The site on this GH16 domain-containing protein from leotiomyceta posed a mixed chemical problem. Broad tryptophan rings lay among acidic side chains, polar loops and a stretch of strand, so a binder had to cover nonpolar surface without stranding polar groups that would otherwise bond to water. All structures and binding effects described here came from a prediction model, and none from a laboratory test.

Target sequence: MHFPGAFFLALLPSLALAHPHPDSALEKRSQTLIPTSCFDSTSALTTFFEYHYPWGQTHNGAAIMWSGHSQILSPGTLTLWSTYTGSSPYSYDSGTVYAKQQFTVAQGSGLTFSADFIAPVAKGTWPAFWLTGANSWPPEVDIAEWKGNGMINFNTFNTSSAVQVTQIPYNNPGSFHTIRAVLEDENGSDVSIKFYMDGQQTAHQYAHGLVGQPLWLIIDLQMEGSSGSPGPKSKTNYEIKNLQVTQP

Starting minibinder, 63 residues: MAFFFDDDDSSFGSGDDFRRRQQFRELLDKFLDDQAKQNRPNGDSIKNKNLTFDDLAEYFEKR

Predicted starting complex, target first:
Amino acid sequence: MHFPGAFFLALLPSLALAHPHPDSALEKRSQTLIPTSCFDSTSALTTFFEYHYPWGQTHNGAAIMWSGHSQILSPGTLTLWSTYTGSSPYSYDSGTVYAKQQFTVAQGSGLTFSADFIAPVAKGTWPAFWLTGANSWPPEVDIAEWKGNGMINFNTFNTSSAVQVTQIPYNNPGSFHTIRAVLEDENGSDVSIKFYMDGQQTAHQYAHGLVGQPLWLIIDLQMEGSSGSPGPKSKTNYEIKNLQVTQP
Amino acid sequence: MAFFFDDDDSSFGSGDDFRRRQQFRELLDKFLDDQAKQNRPNGDSIKNKNLTFDDLAEYFEKR
């Protein structure tokens, strides 16, 4: 197996000083964990993401998930789409990806998740961008969730029977909107979560005890379930671009 | 959400926990949809609200 671009590992520039001056270079550092190029091609997509959910092809809705419904149809954009099949028990085929890497807010540190979305908003369409505990549930952080009622939701589940919620109108749904969540260690145990849409803070919530817990990142287009029934019989599209995950 | 597919029987109390989690989600979804409809022309929001099962159950008992 060859690295097509592995021509010059020895060409990495040996810059003489890897230690910048402390007062200028250490004020802000970030590492890119998933770069915005992750949707440039199918090869880039499968470098960072798996198809389906971590637990299989189904989750809470009327759709069964296929890689064939999770595609880079044009460079830079991930498209998930649903097709009504009328089959039982899952009447839709649709798409999901999850990141191969699990993400953890380390003590004294944080994570930023960002992407641009065109999300469907019709009754019975249930797109989401979310984090869920790799070892247990809760925790869950819904960085963005649309439930078929014209609104966008930002949620943190701390227990199986308690949730922090923000629900606001989702205007101009045919245009891309930037969604961002900033997770930061609050006190060595709890994580502060600030949610943003189009550069405006929409919510500030807290995930209790989340420091040190590994999380799956999932992007999915479910159908029906929490978004109501029946869903549309026409094709539903969910488009994502400029996805980035960084660690300060 | 991930635990929706992890059915447990009632011998460890998980059966009641599973049904309660399912009902919590259903009540939450109805509440959020109800709120969106009540103020739709004005675009009203729910901002940073903590909701428990008991909060939601009480809301729907009064309606």

Each candidate was made from the best design up to that point, the incumbent, and compared with it. Mutations always refer to the binder.

## Candidate 1: F3W

F3, in the binder's N-terminal loop, rested against target W137. With F3W, engagement of the target was predicted to be preserved, and the start remained the incumbent. The larger indole found no lasting contact, but binder F5 settled against target S136 and W137, perhaps making up the loss.

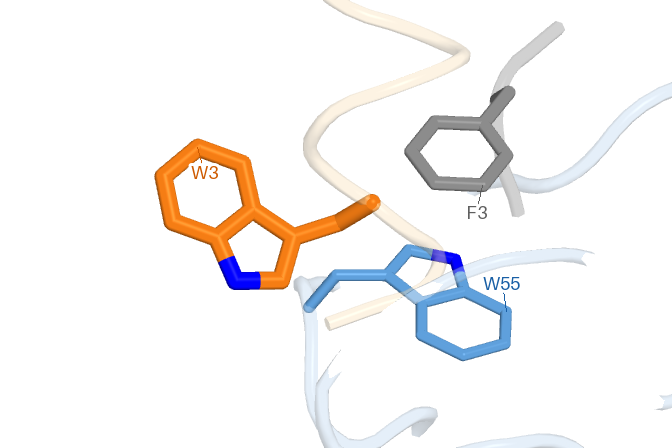
F3W near target W55, with the old side chain in gray, the new one in orange and target residues in blue. Only one of the repeated predictions is pictured each time, with dashes for its possible hydrogen bonds; only those that persist from model to model count as bonds in the text.

## Candidate 2: G43N

G43, in the loop before the binder's strand, only grazed target P169. The binder bearing G43N was modelled to engage about as tightly as the incumbent and was not kept. The asparagine merely brushed target T166, suggesting a peripheral position. Binder N50 gained contact with target A162, while binder I46 lost target Q167 and binder F24 lost target S160.

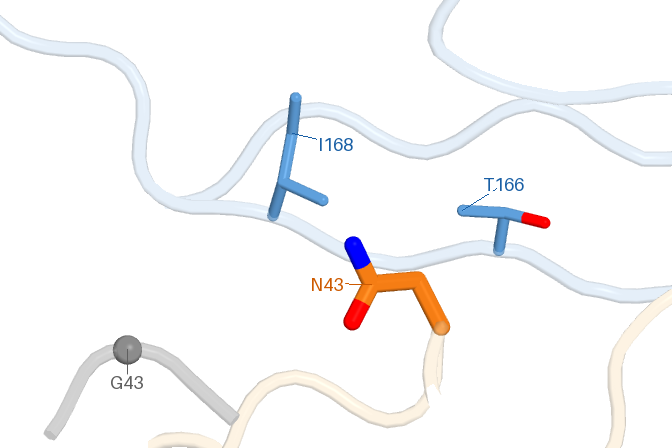
G43N with target T166 and I168.

## Candidate 3: I46L, N50P, F53L

In the binder's strand, I46 lay against target Q167 and paired with its backbone, while N50 skimmed target V163 and Q164. F53, in the second helix, made a backbone hydrogen bond with target S161. The triple mutant performed like the incumbent in the prediction and was set aside. Both backbone pairings disappeared, but P50 met target Q164, and binder A2 and F3 reached target N60 and W55, respectively. Gains and losses may have cancelled.

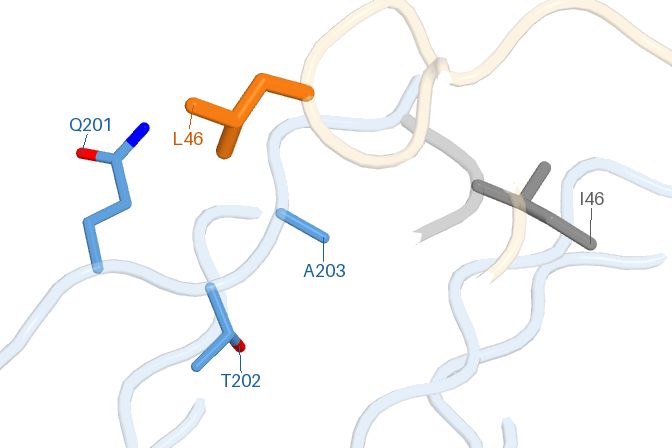
I46L with target Q201, T202 and A203.

## Candidate 4: F3I

This mutation replaced the ring lying on target W137 with a branched aliphatic group. With F3I in place, the target was predicted to be engaged about as well as by the incumbent, which stayed. I3 nestled among target W55, H59, W130, T132 and W137, and the binder backbone at M1 and A2 bonded to target D142 and N60. The contacts did not explain why this fuller fit brought no gain.

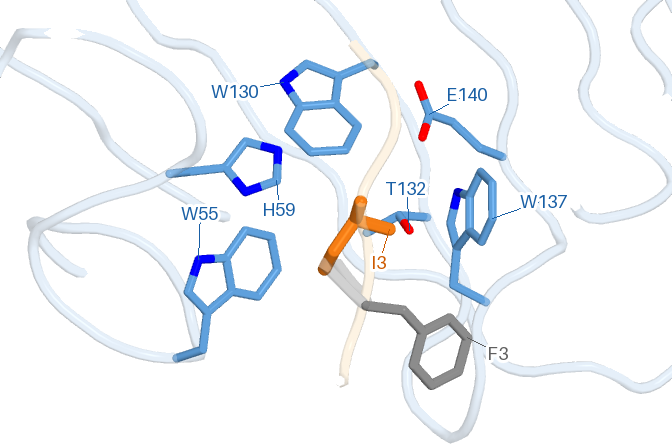
F3I among target W55, H59, W130, T132, W137 and E140.

## Candidate 5: R25Y, N48L, L51Y

R25, in the first helix, lightly touched target N60, W126 and S226. Strand residue N48 hydrogen-bonded with target V165, T166 and H204, and L51 paired with the backbone of target V163 while covering V165. With all three mutations, predicted engagement was severely impaired, and the candidate was dropped. No reliable pose emerged. Leucine could not replace the amide's hydrogen bonds, and tyrosine may have been too bulky at 51, but no single cause was isolated.

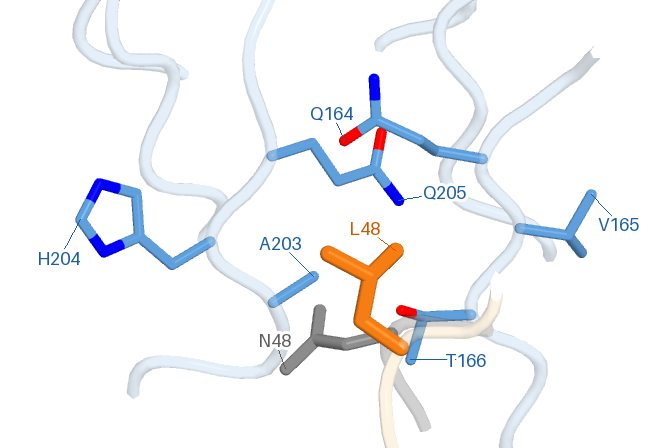
N48L with target Q164, V165, T166, A203, H204 and Q205.

## Candidate 6: L51R

Here L51 alone changed, the leucine that covered target V165 beside its backbone pairing with V163. The binder bearing L51R was predicted to engage far less tightly than the incumbent and was discarded. The model could not place it with confidence. A long, charged side chain was probably a poor cover for valine, and without that nonpolar contact the strand pairing may have given way.

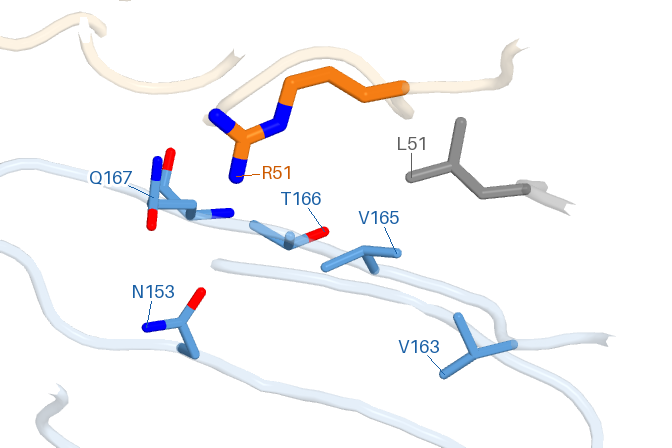
L51R laid onto the earlier pose, with target N153, V163, V165, T166 and Q167.

## Candidate 7: F24N, L28F, D29S

All three positions lay in the first helix. F24 covered target F157 and S160 through V163, L28 met target F157 and V163, and D29 formed a salt bridge with target K147 and a hydrogen bond to S226. The mutant badly underperformed the incumbent in the prediction and was rejected. Its placement was uncertain. Losing a ring, enlarging its neighbour and removing a charge could each have contributed.

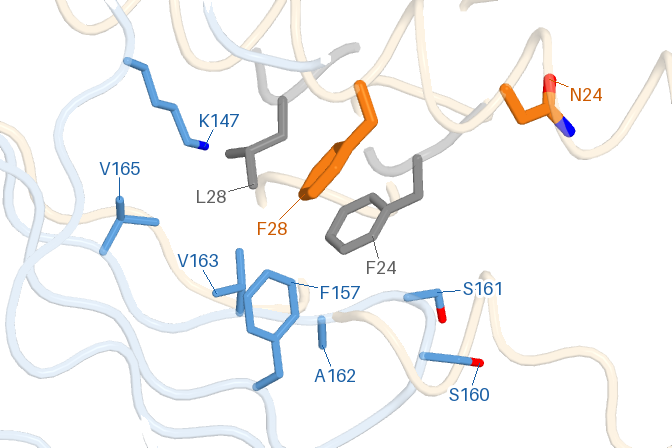
F24N and L28F laid onto the earlier pose, with target K147, F157, S160 through V163 and V165.

## Candidate 8: M1P, F3V, L51I

Binder M1 lay on target W130, F3 on target W137, and L51 on target V165. With these mutations in place, the target was predicted to be engaged better, and this candidate became the incumbent. P1 kept the W130 contact and added a backbone hydrogen bond to target H59. V3 only brushed target N60, I51 preserved leucine's contacts, and binder F24 and L28 left target F157. A rigid proline against an indole was a plausible source of the gain, though it was not tested alone.

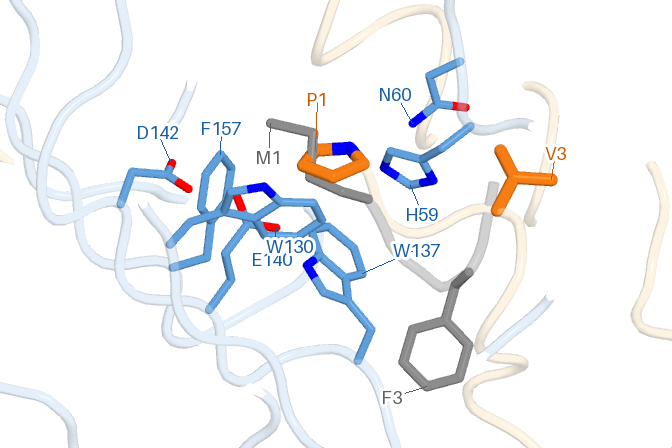
M1P and F3V with target H59, N60, W130, W137, E140, D142 and F157.

## Candidate 9: A2Y

A2, in the N-terminal loop, made only glancing contact with target H59, N60 and W137. On taking A2Y, the binder was expected to keep about the same engagement, so the incumbent stood. Y2 leaned on target F157 and made backbone hydrogen bonds to target H59, N60 and E140, while binder R25 bonded to target N60 and S226. The new bonds may only have repaid the cost of displacing water.

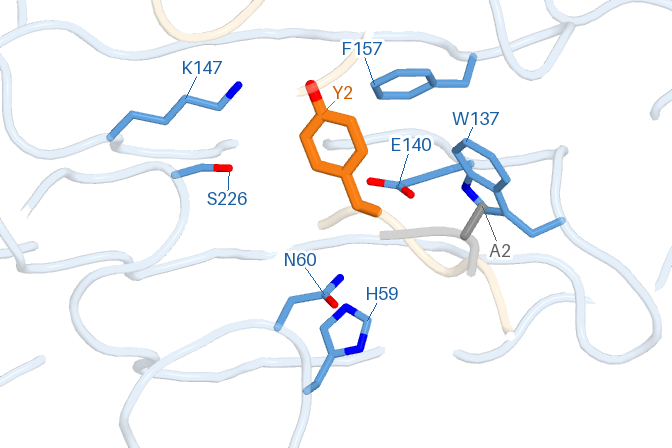
A2Y with target H59, N60, W137, E140, K147, F157 and S226.

## Candidate 10: F4V, K47H, I51R

Loop residue F4 had no consistent contact, strand residue K47 skimmed target V165 and T166, and I51 covered target V165 and paired with V163. The binder bearing all three mutations was modelled to engage far less tightly than the incumbent and was dropped. No credible pose was found. Arginine at 51 was the leading suspect, having done comparable damage alone in candidate 6.

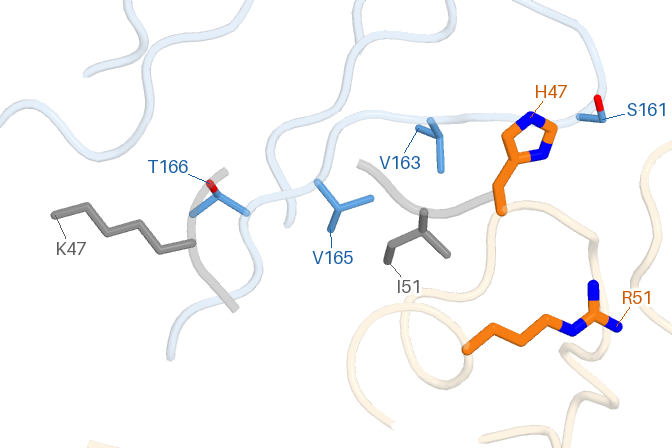
K47H and I51R laid onto the earlier pose, with target S161, V163, V165 and T166.

## Candidate 11: P1V, A36L, I46D

P1 sat on target W130 and bonded to H59. A36, in the first helix, fitted against target N149 and M151, and I46 lay along target Q167. In the prediction this mutant fell far short of the incumbent, which stayed. It had no dependable pose. Leucine may have crowded the space alanine occupied, and aspartate favors strands much less than isoleucine does, but neither could be separated from the loss of proline.

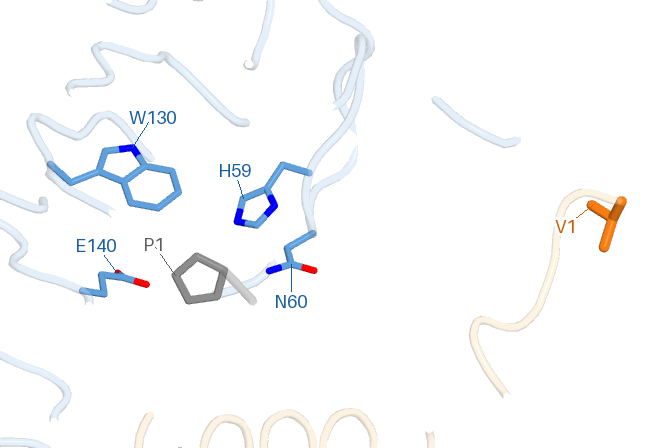
P1V laid onto the earlier pose, with target H59, N60, W130 and E140.

## Candidate 12: A2Y, V3G, I46L

Binder A2 and V3 only brushed the target around N60, while I46 paired with and leaned on target Q167. With the three mutations in place, predicted engagement was better, giving a new incumbent. Y2 met target W126, W137 and F157, hydrogen-bonded to target K147, and used its backbone to bond with target H59, N60 and E140. The G3 backbone also bonded to E140. L46 kept isoleucine's contacts, and binder F5 left target W55.

Since A2Y alone had been neutral, the mutations may have cooperated, with a flexible glycine letting the tyrosine seat more fully. A contribution from L46 could not be excluded.

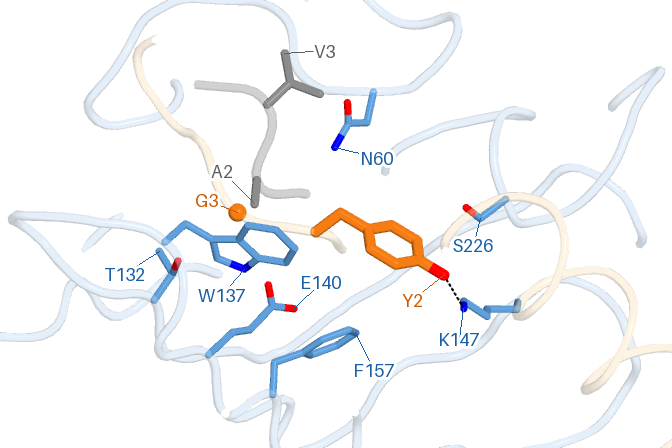
A2Y and V3G with target N60, T132, W137, E140, K147, F157 and S226.

## Candidate 13: G3I, N50Y, I51W

The G3 backbone bonded to target E140, N50 skimmed target V163 and Q164, and I51 covered target V165. With these mutations, engagement was predicted to be severely impaired, and none was kept. Yet I3 packed among target W55, W130, T132 and W137, and Y50 spread over a patch including target N158, Q164 and H208.

The losses may have mattered more. Position 3 no longer bonded to E140, W51 kept its backbone pairing but left V165, binder P1 lost its bonds to target H59 and N60, and binder Y2 left target W126. Isoleucine at 3 had been tolerated in candidate 4, so any harm from it probably depended on its neighbours.

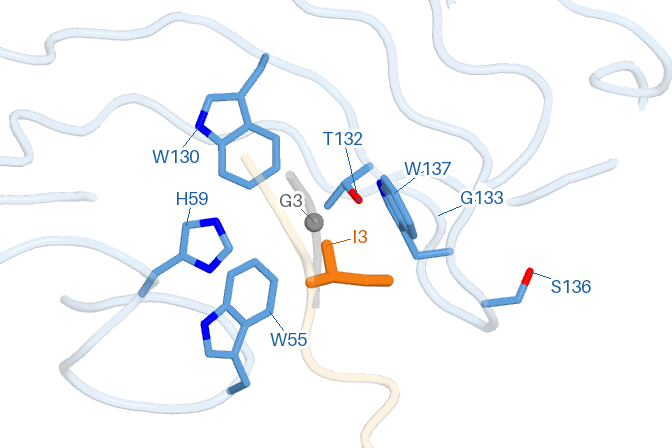
G3I with target W55, H59, W130, T132, G133, S136 and W137.

## Candidate 14: F4Y, L46I, I51V

Binder F4 now rested on target W55, L46 on target Q167, and I51 on target V165. The binder bearing these mutations was predicted to engage about as tightly as the incumbent and was not adopted. Y4 kept W55, and V51 kept its backbone pairing but no longer reached V165. I46 touched both V165 and Q167, possibly compensating for the shorter valine.

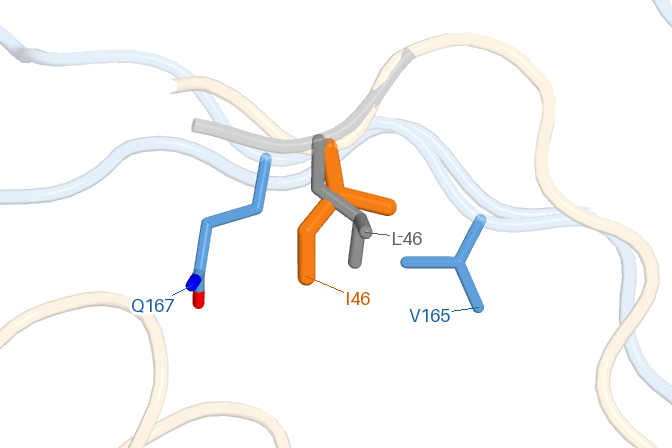
L46I with target V165 and Q167.

## Candidate 15: F5V, F24Y, R25H

Loop residue F5 grazed target W137. In the first helix, F24 covered target S160 through V163, and R25 hydrogen-bonded to target N60 and S226. The mutant greatly underperformed the incumbent in the prediction and was discarded. Its pose was unresolved. The added hydroxyl at 24 may have lacked room, and histidine probably lacked arginine's reach, though neither was tested separately.

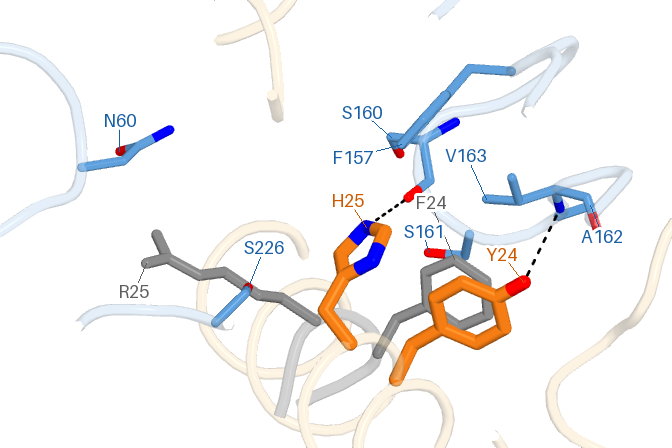
F24Y and R25H with target N60, F157, S160 through V163 and S226.

## Candidate 16: I51L

This mutation restored the starting residue where I51 covered target V165 and paired with V163. With I51L in place, the target was predicted to be engaged better than by the incumbent, which it replaced. Leucine made the same local contacts. Elsewhere, binder L28 regained target F157, A36 bonded to target Q167 through its backbone, and R40 met target G150, while N48 lost its side-chain bonds to target T166 and H204. Leucine's different branching may have subtly reseated the binder. This also suggested that candidate 8 owed its gain to the N-terminal mutations.

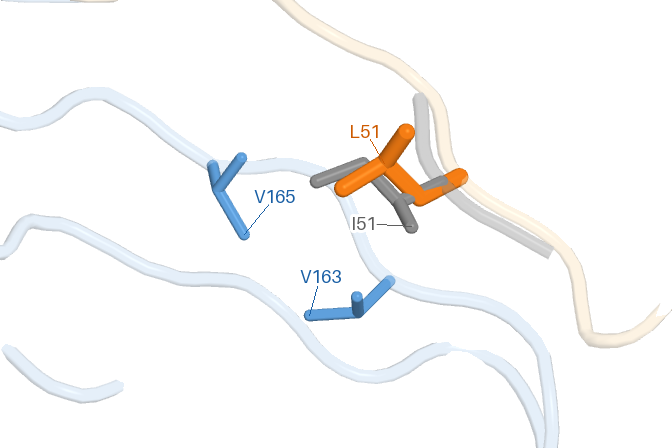
I51L with target V163 and V165.

## Candidate 17: F4W, F24R, D33H

F4 lay on target W55, while first-helix residues F24 and D33 respectively covered target S160 through V163 and hydrogen-bonded to target N149. With these mutations, predicted engagement was severely impaired, and the incumbent stayed. The model found no trustworthy pose. A charge replacing the F24 ring was a plausible cause, although the other mutations shared suspicion.

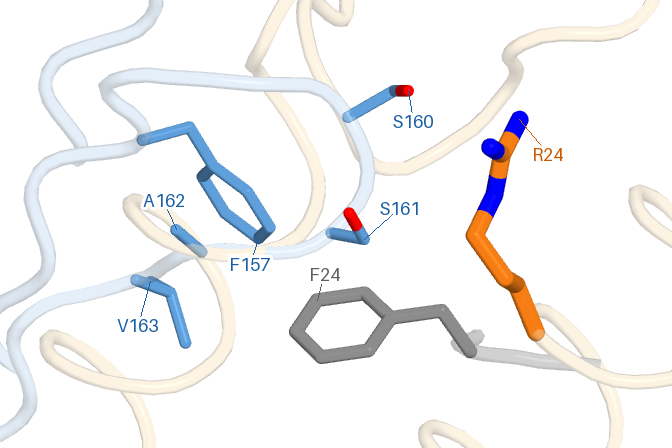
F24R laid onto the earlier pose, with target F157 and S160 through V163.

## The resulting design

The best design was candidate 16, which differed from the start by M1P, A2Y, F3G and I46L. It was predicted to bind far better than the start, with a confidently modelled interface.

Final sequence: PYGFFDDDDSSFGSGDDFRRRQQFRELLDKFLDDQAKQNRPNGDSLKNKNLTFDDLAEYFEKR

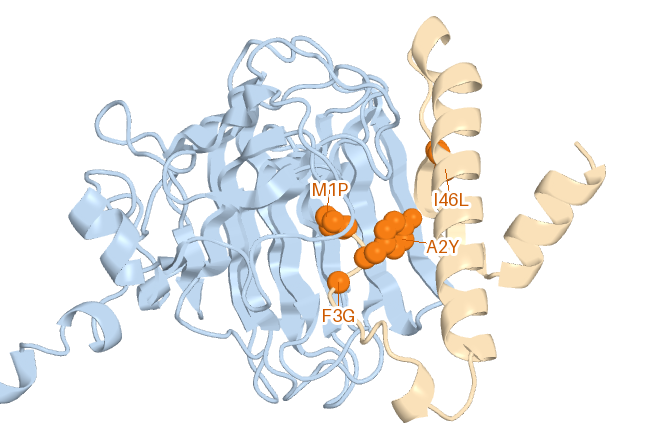
The whole final complex, with the target in pale blue, the binder in pale orange and side chains differing from the start as orange spheres.

## What the predictions favored

At the N-terminus, the predictions favored the binder's P1, Y2 and G3 as a set. Proline lay against target W126 and W130, tyrosine reached the target's aromatic rings and K147, and the backbone bonded to target H59, N60 and E140. Aromatic residues at binder 4 and 5 covered target W55 and W137.

Along the binder's strand, they favored backbone pairing with target V163, V165 and Q167, supported by a medium-sized aliphatic side chain at 51. Leucine beat isoleucine there, and either seemed acceptable at 46. Arginine at 51 was the clearest thing to avoid, and aromatics there appeared only in much weaker predicted binders.

In the first helix, the favored design retained nonpolar F24 and L28 over target V163, a small A36 beside target M151, R25 bonding to target N60, and acidic D29 and D33 facing target K147 and N149. Every candidate that changed these positions was predicted to bind far worse, although always with several mutations at once. Throughout, extra contacts alone did not ensure a predicted gain, and the predictions favored side chains that fitted while leaving the backbone's hydrogen bonds intact.